Redesigning a nanobody against a Priestia DUF1433 protein

The target is a DUF1433 domain-containing protein from Priestia, or possibly one domain of it: MSDQELAEQHGKKMKPAIKKLLKEQDINHFITSIHFEDDIYINPMGHIIVDGYVNNDPKYSFSADLLMTSKEVGSLSTSPELSEKFIDKDEEARLLKEAEEEDKQNSGK

The starting binder is a nanobody (VHH): DVQLQASGGGSVQAGGSLRLSCVASQNTSLFKYVGWYRQVPGSQRERVALIRGVILFYAGSVEGRFTISRDNAKNSIYLQMNNLKPEDSAVYYCRALGKGSYWGQGTQVTVSS

The predicted pose of the binder on its target:
């Protein structure tokens, strides 16, 4: 088997793990469908790349970085548009407000 | 208590690069989120890049130019900033969120045109 054929085999096998990660991040229940691009490839660092998008819209894209020797996803990058759907915005707003209050107190010293 | 020490800021010309570092007093893998925010005077801090587990998040304004990474052996989080623009000028804060919420002191990045 060529390196490319092995990468395709491994990338296809890892699709359920990628779906699981995406669903675990989907705290706001945004995802209605997950599509994987057919082209599974090896990047210059020798990592296997599986790209895709959610909700039939390529702006909600993701890219999984896999190692041939690992049963786990190495990293999963999401487009900014998709990332925004995974953030707990109420929690972030509260924490930023707390930081602002701390800055006001410290500057008044 | 958790302490975060940020460094690597400075002045560069547009198109230049900088690498920010943040050293944590505890293993960064213990936190729910780690990453970087930035702030210009008069505005709220804005998210730049975060790591949550294996998931990497980037603001649209920095996608493709900035890379966040983590080195657990050094309890460190990095932000590699390439092709810098004047609008990237800000105070950059590292952040760790877990059982508590922690911010580093800011490090100034100034990009001149």

The site has two main parts. The binder's CDR2 forms backbone hydrogen bonds with a target strand, Gly74 to Thr78, and reaches the target's nearby Leu21, Gln25, Ser83 and Phe86. The binder's framework, CDR1 and CDR3 meet an acidic helical stretch running from the target's Glu91 to Asp103.

The structures here are models, so every effect on binding is a prediction, never a measurement. Residues are numbered sequentially along each chain, not by an antibody scheme. All substitutions are in the binder, and each mutant is built from and compared with the working design, the best so far.

1. Do Ile55→Asp and Tyr58→Phe in CDR2, with Leu97→Gly in CDR3, improve predicted recognition of the target? No, it worsens sharply. In the starting design, Ile55 rests against the target's Gln25 and Leu76, Leu97 meets the target's Leu95, and Tyr58 only grazes the surface. The mutant cannot be placed reliably, so its contacts are unknown. Putting a charge beside a leucine and removing a hydrophobic side chain could both be costly, but the three effects cannot be separated.

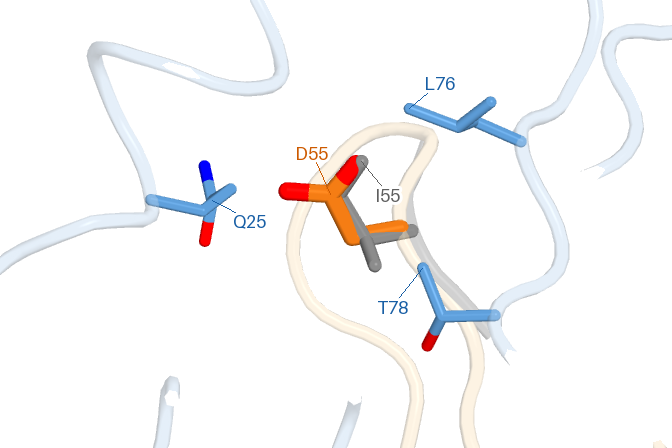
Ile55→Asp, laid onto the earlier pose near the target's Gln25, Leu76 and Thr78, with the old side chain gray, the new one orange and target residues blue. Here and below, any dashes link polar atoms that lie close in one sampled model; the text counts only contacts that most of the models share.

2. Is the CDR2 mutant Arg52→Gln a weaker or stronger partner in the model? Apparently neither. Arginine hydrogen-bonds to the target's Gln25 and to the backbone of its Phe86, while glutamine keeps only the Gln25 bond. The positive charge and the second bond seem dispensable, but with no gain, the starting design stays.

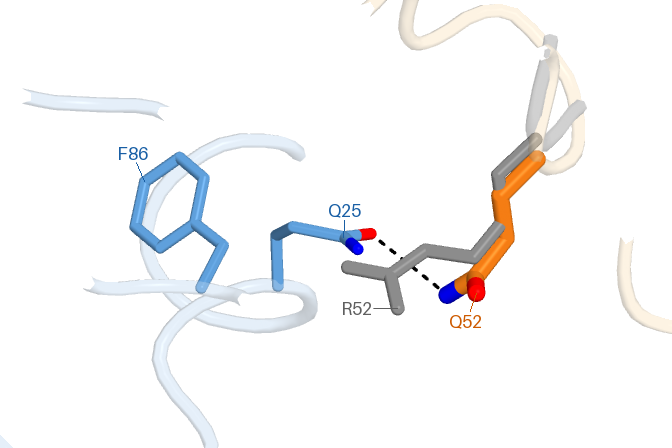
Arg52→Gln beside the target's Gln25 and Phe86.

3. Is Val54→Ile, also in CDR2, expected to bind more tightly than the working design? No, less tightly. Both residues touch the target's Leu21 and share a backbone hydrogen bond with its Leu76. Isoleucine trades the target's Gly74 for Val73 and Ser75, and elsewhere the binder's Gln44 loses the target's Leu96. The extra carbon may fit awkwardly so close to the paired strands.

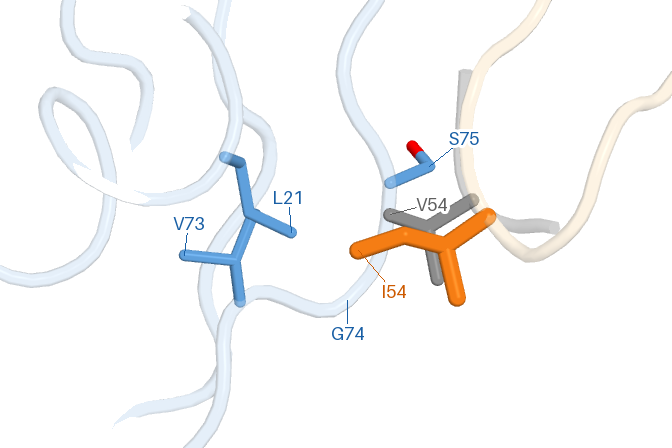
Val54→Ile among the target's Leu21, Val73, Gly74 and Ser75.

4. Are Lys32→Arg in CDR1 and Phe57→Val and Tyr58→Arg in CDR2 predicted to strengthen or weaken binding? To weaken it greatly. Beforehand, Lys32 forms a salt bridge with the target's Glu91, and Phe57 covers the target's Ser83, Phe86 and Ile87. No dependable binding geometry emerges for the mutant. Valine may be too short to replace the ring, though either arginine could share the blame.

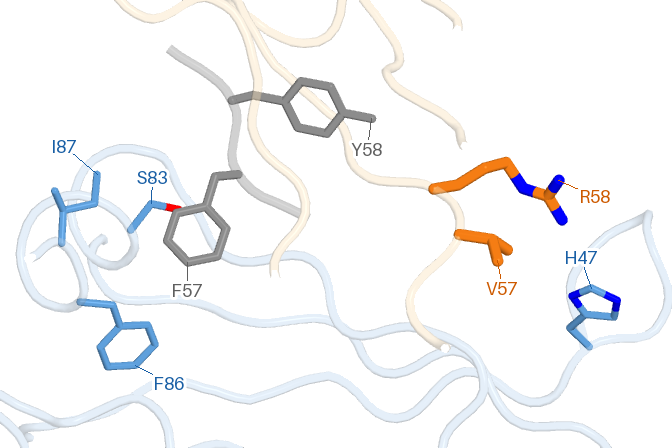
Phe57→Val and Tyr58→Arg, laid onto the earlier pose near the target's His47, Ser83, Phe86 and Ile87.

5. Does Arg95→Leu, at the base of CDR3, hurt modeled binding? No, it helps a great deal. The contacts do little to explain why: arginine merely brushes the target's Leu95, and leucine its Leu96. The binder's Lys32 and Tyr33 gain contact with the target's Glu91 and Leu95 respectively, while its Arg45 loses a salt bridge to the target's Asp103. Perhaps an uncharged, hydrophobic residue sits more comfortably beside the two target leucines. This mutant becomes the working design.

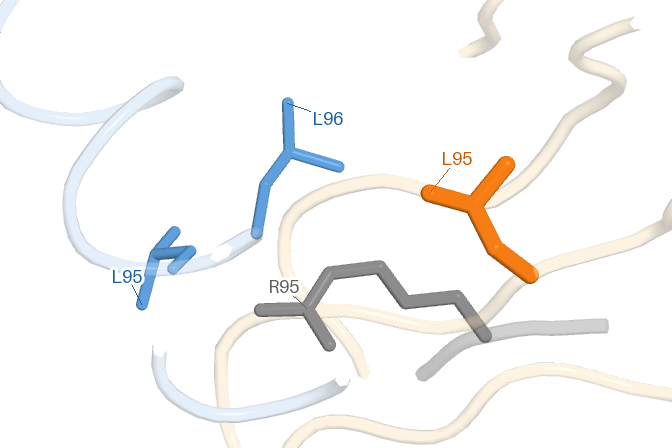
Arg95→Leu facing the target's Leu95 and Leu96.

6. Does Leu56→Thr in CDR2 make a better predicted binder than the new working design? No, a much poorer one. The backbone hydrogen bonds to the target's Leu76 and Thr78 survive, and the side chain switches from the target's Ser75 to Ser77. That looks too modest a change for such a loss. One possibility is that a larger, nonpolar side chain shields the paired backbones from water better than threonine can.

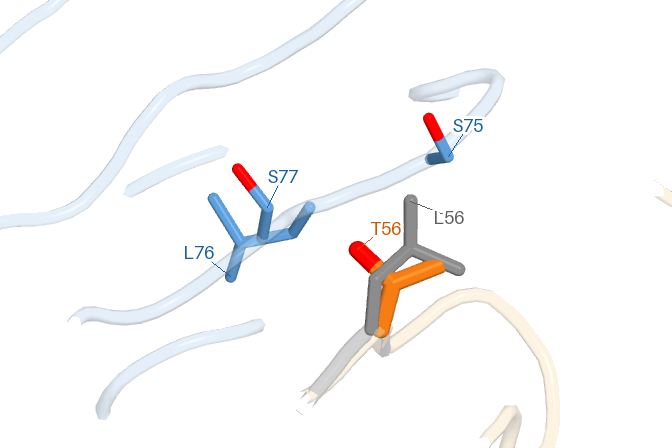
Leu56→Thr along the target's Ser75, Leu76 and Ser77.

7. Does Ile55→Ala improve computed recognition? No, it is essentially unaffected. In the working design, isoleucine touches the target's Leu21, Gln25 and Leu76. Alanine reaches only Gln25, whose backbone gains a hydrogen bond from the binder's Arg52. Either that bond compensates or isoleucine contributes little here, and the substitution is not kept.

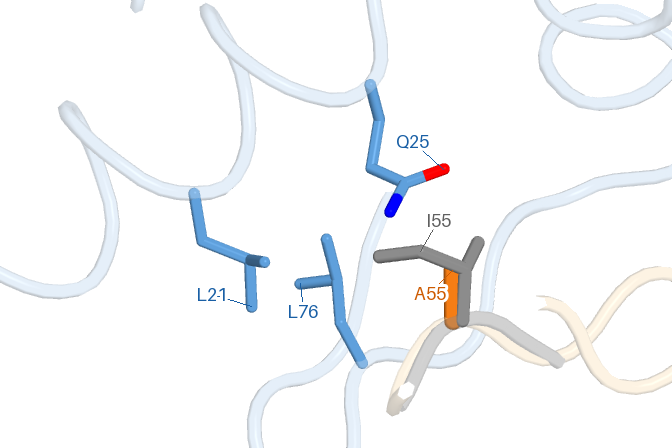
Ile55→Ala near the target's Leu21, Gln25 and Leu76.

8. With Arg52→Gln, Ile55→Phe and Phe57→Met together in CDR2, is the predicted partnership weaker or stronger? Stronger, it appears. Phe55 keeps isoleucine's contacts and adds the target's Leu22, Thr78 and Phe86. Gln52 holds the hydrogen bond to the target's Gln25, while Met57 touches only Ser83, where the old ring also met Phe86 and Ile87. Filling a largely hydrophobic pocket from position 55 is an appealing explanation, but this mutant does not isolate it. All three substitutions join the working design.

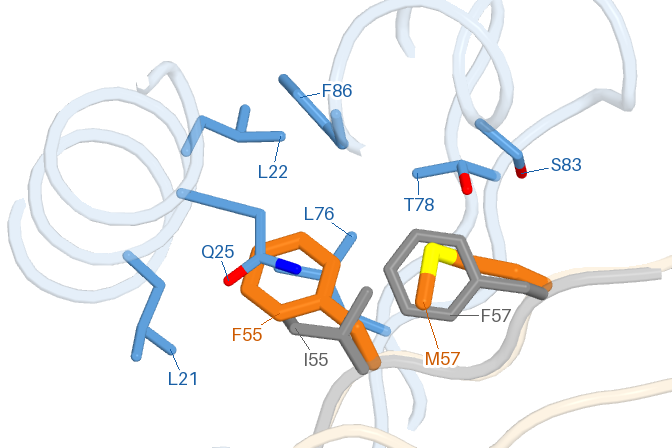
Ile55→Phe and Phe57→Met with the target's Leu21, Leu22, Gln25, Leu76, Thr78, Ser83 and Phe86.

9. Do Tyr58→His and Ala59→Lys in CDR2, plus Tyr102→Leu in CDR3, tighten modeled binding? No, they loosen it considerably. The binder shifts on the target, and His58 makes a hydrogen bond to the target's Thr78, which tyrosine had only skimmed. Lys59 finds no lasting partner, and Leu102 gives up tyrosine's contact with the target's Glu102. With the whole pose altered, no single substitution can be held responsible.

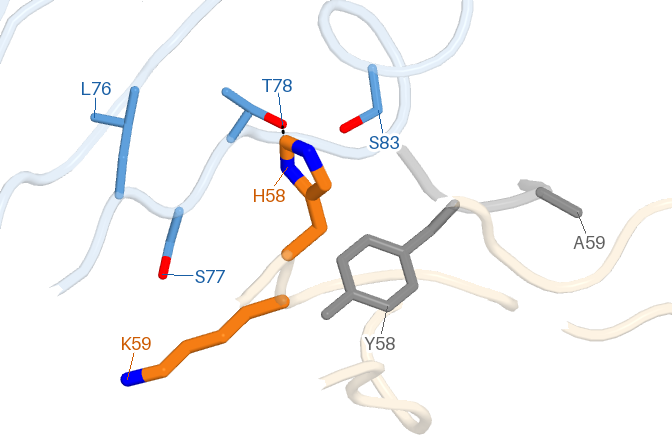
Tyr58→His and Ala59→Lys near the target's Leu76, Ser77, Thr78 and Ser83, with the old binder laid onto the new pose.

10. Should Ser101→Gly in CDR3 strengthen or weaken binding? The prediction is that it strengthens it. Serine hydrogen-bonds to the target's Glu98 and lies against Ala99, whereas glycine hardly reaches the target. Yet the binder's framework residues Tyr37, Gln44 and Arg45 gain contact with the target's Glu92, Leu96 and Ala99 respectively, even as the binder's Tyr33 loses its hold. Removing the side chain may let the framework settle against the helix. Gly101 is carried forward.

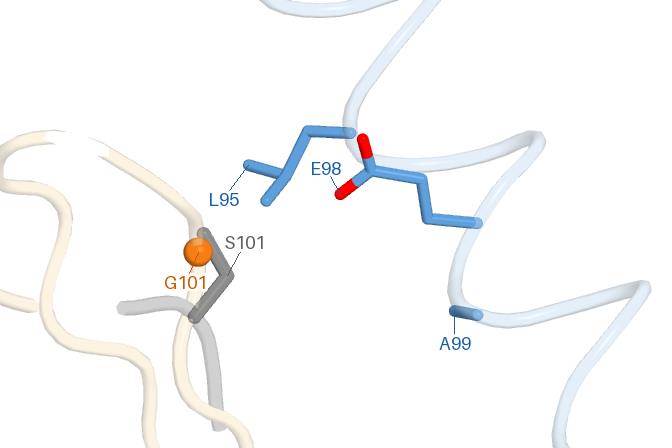
Ser101→Gly opposite the target's Leu95, Glu98 and Ala99.

11. Does Phe55→Tyr hurt predicted binding? Yes, it does. The added hydroxyl brings hydrogen bonds to the target's Thr78 and Ser83, but the ring loses the target's Leu21 and Leu22. The binder's Gln52 also loses its bond to the target's Gln25, and its Leu56 the backbone bond to Thr78. Satisfying the hydroxyl seems to pull the ring away from the leucines and disturb the strand pairing.

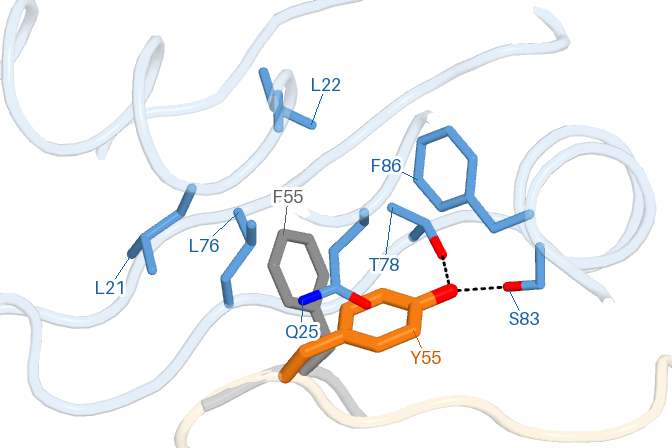
Phe55→Tyr among the target's Leu21, Leu22, Gln25, Leu76, Thr78, Ser83 and Phe86.

12. Is the Leu56→Ile mutant a better binder in the model? No, it is on par with the working design, which stays. Isoleucine keeps the backbone bonds to the target's Leu76 and Thr78 but drops the contact with Ser75. Since it branches at the same carbon as threonine, the earlier loss more likely reflects threonine's polarity or smaller size than its branching or the missing Ser75 contact.

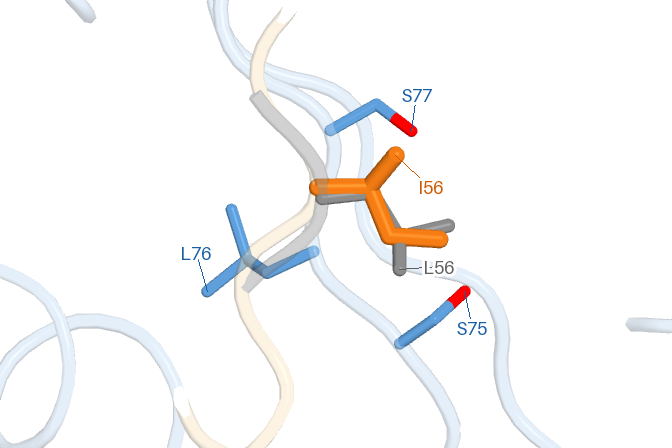
Leu56→Ile along the target's Ser75, Leu76 and Ser77.

13. Do Phe55→Asn, Ala59→Tyr and Gly101→Tyr lead to better predicted recognition? No, to far worse recognition. Both tyrosines gain hydrogen bonds and contacts, Tyr59 around the target's Ser83, Glu84 and Ile87, and Tyr101 around its Arg94, Leu95 and Glu98. Asn55 hydrogen-bonds to the target's Gln25 and still touches Leu76, but abandons Leu21, Leu22, Thr78 and Phe86. The emptied pocket may outweigh those gains, or the bulky tyrosines may themselves be unwelcome.

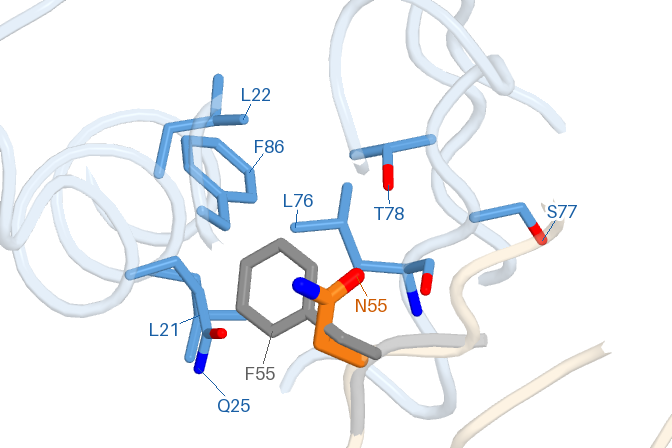
Phe55→Asn near the target's Leu21, Leu22, Gln25, Leu76, Ser77, Thr78 and Phe86.

14. Is Tyr58→Val expected to be a weaker or stronger partner? Neither, it seems. Both side chains make only glancing contact with the target's Pro80 and Ser83, suggesting that the ring adds little to the interface. The working design keeps its tyrosine.

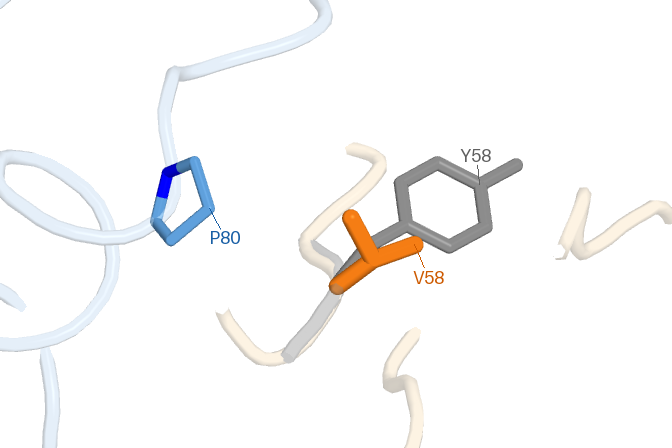
Tyr58→Val near the target's Pro80.

15. Do Gln52→Tyr, Met57→Leu and Gly101→Ser give tighter computed binding? No, it is much weaker. Tyr52 preserves the hydrogen bond to the target's Gln25, and Leu57 keeps the target's Ser83 while exchanging Phe86 for Ile87. Ser101 regains its bond to the target's Glu98, and the framework contacts that arrived with glycine disappear. That reversal of mutant 10 probably accounts for some of the loss, but the CDR2 substitutions may contribute too.

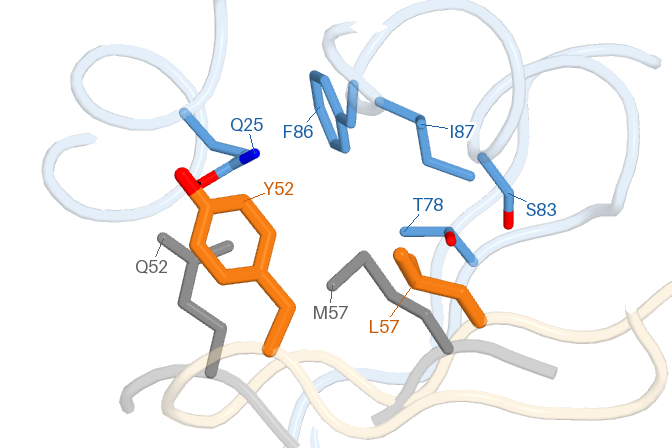
Met57→Leu and Gln52→Tyr with the target's Gln25, Thr78, Ser83, Phe86 and Ile87.

16. Is Lys32→Asp in CDR1 predicted to strengthen or weaken binding? Neither; it stays about the same. Lysine forms a salt bridge with the target's Glu91, while aspartate makes no consistent contact. The bridge apparently adds little, perhaps because water competes for both charges. The working design is unchanged.

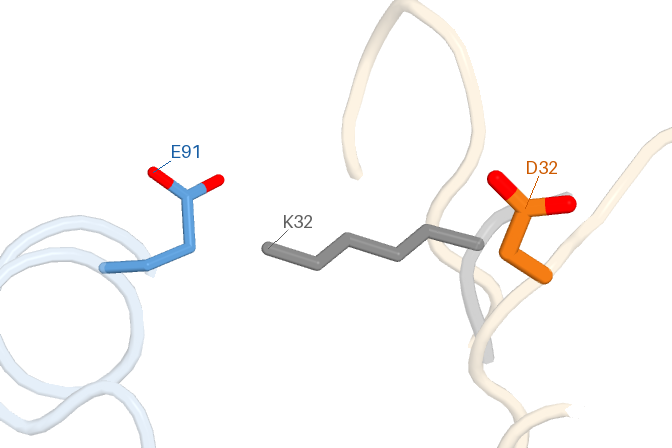
Lys32→Asp near the target's Glu91.

The best design overall is mutant 10, which carries Arg52→Gln, Ile55→Phe, Phe57→Met, Arg95→Leu and Ser101→Gly. Its interface is modeled with confidence, and it is predicted to bind far better than the starting nanobody: DVQLQASGGGSVQAGGSLRLSCVASQNTSLFKYVGWYRQVPGSQRERVALIQGVFLMYAGSVEGRFTISRDNAKNSIYLQMNNLKPEDSAVYYCLALGKGGYWGQGTQVTVSS

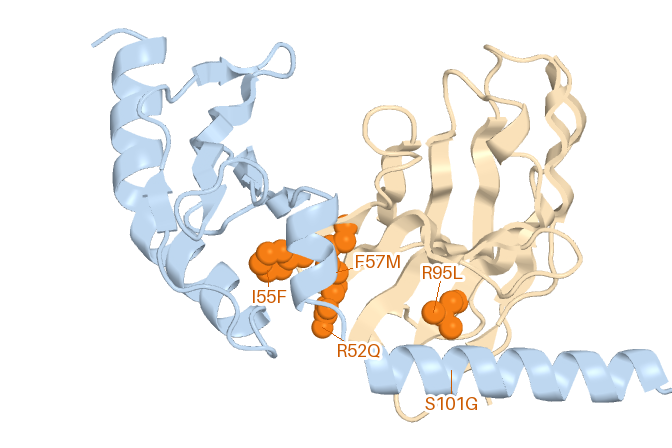
The final complex, with the target pale blue, the binder pale orange and the side chains that differ from the start as orange spheres.

What does this target want from a binder? Along its strand, the predictions favor a CDR2 that pairs backbone to backbone with the target's Leu76 and Thr78. That means valine over isoleucine at binder position 54, and leucine or isoleucine over threonine at 56. At 55 they favor phenylalanine, reaching the target's Leu21, Leu22 and Phe86, accompanied by Gln52 and Met57.

Along the acidic helix, the predictions favor leucine at binder position 95 and glycine at 101. The binder's Tyr37, Gln44, Leu97 and Trp103 lie against the stretch around the target's Leu95 and Leu96, and its Arg45 and Arg47 form salt bridges with the target's Asp103, Glu84 and Glu92. None of these six is varied alone, so their individual worth is unknown. Binder positions 32 and 58 appear more forgiving.

The main things to avoid are polar groups at binder positions 55 and 56 and a return to arginine at 95 or serine at 101. Be wary, too, of chasing hydrogen bonds: several mutants gain one and are still predicted to bind worse.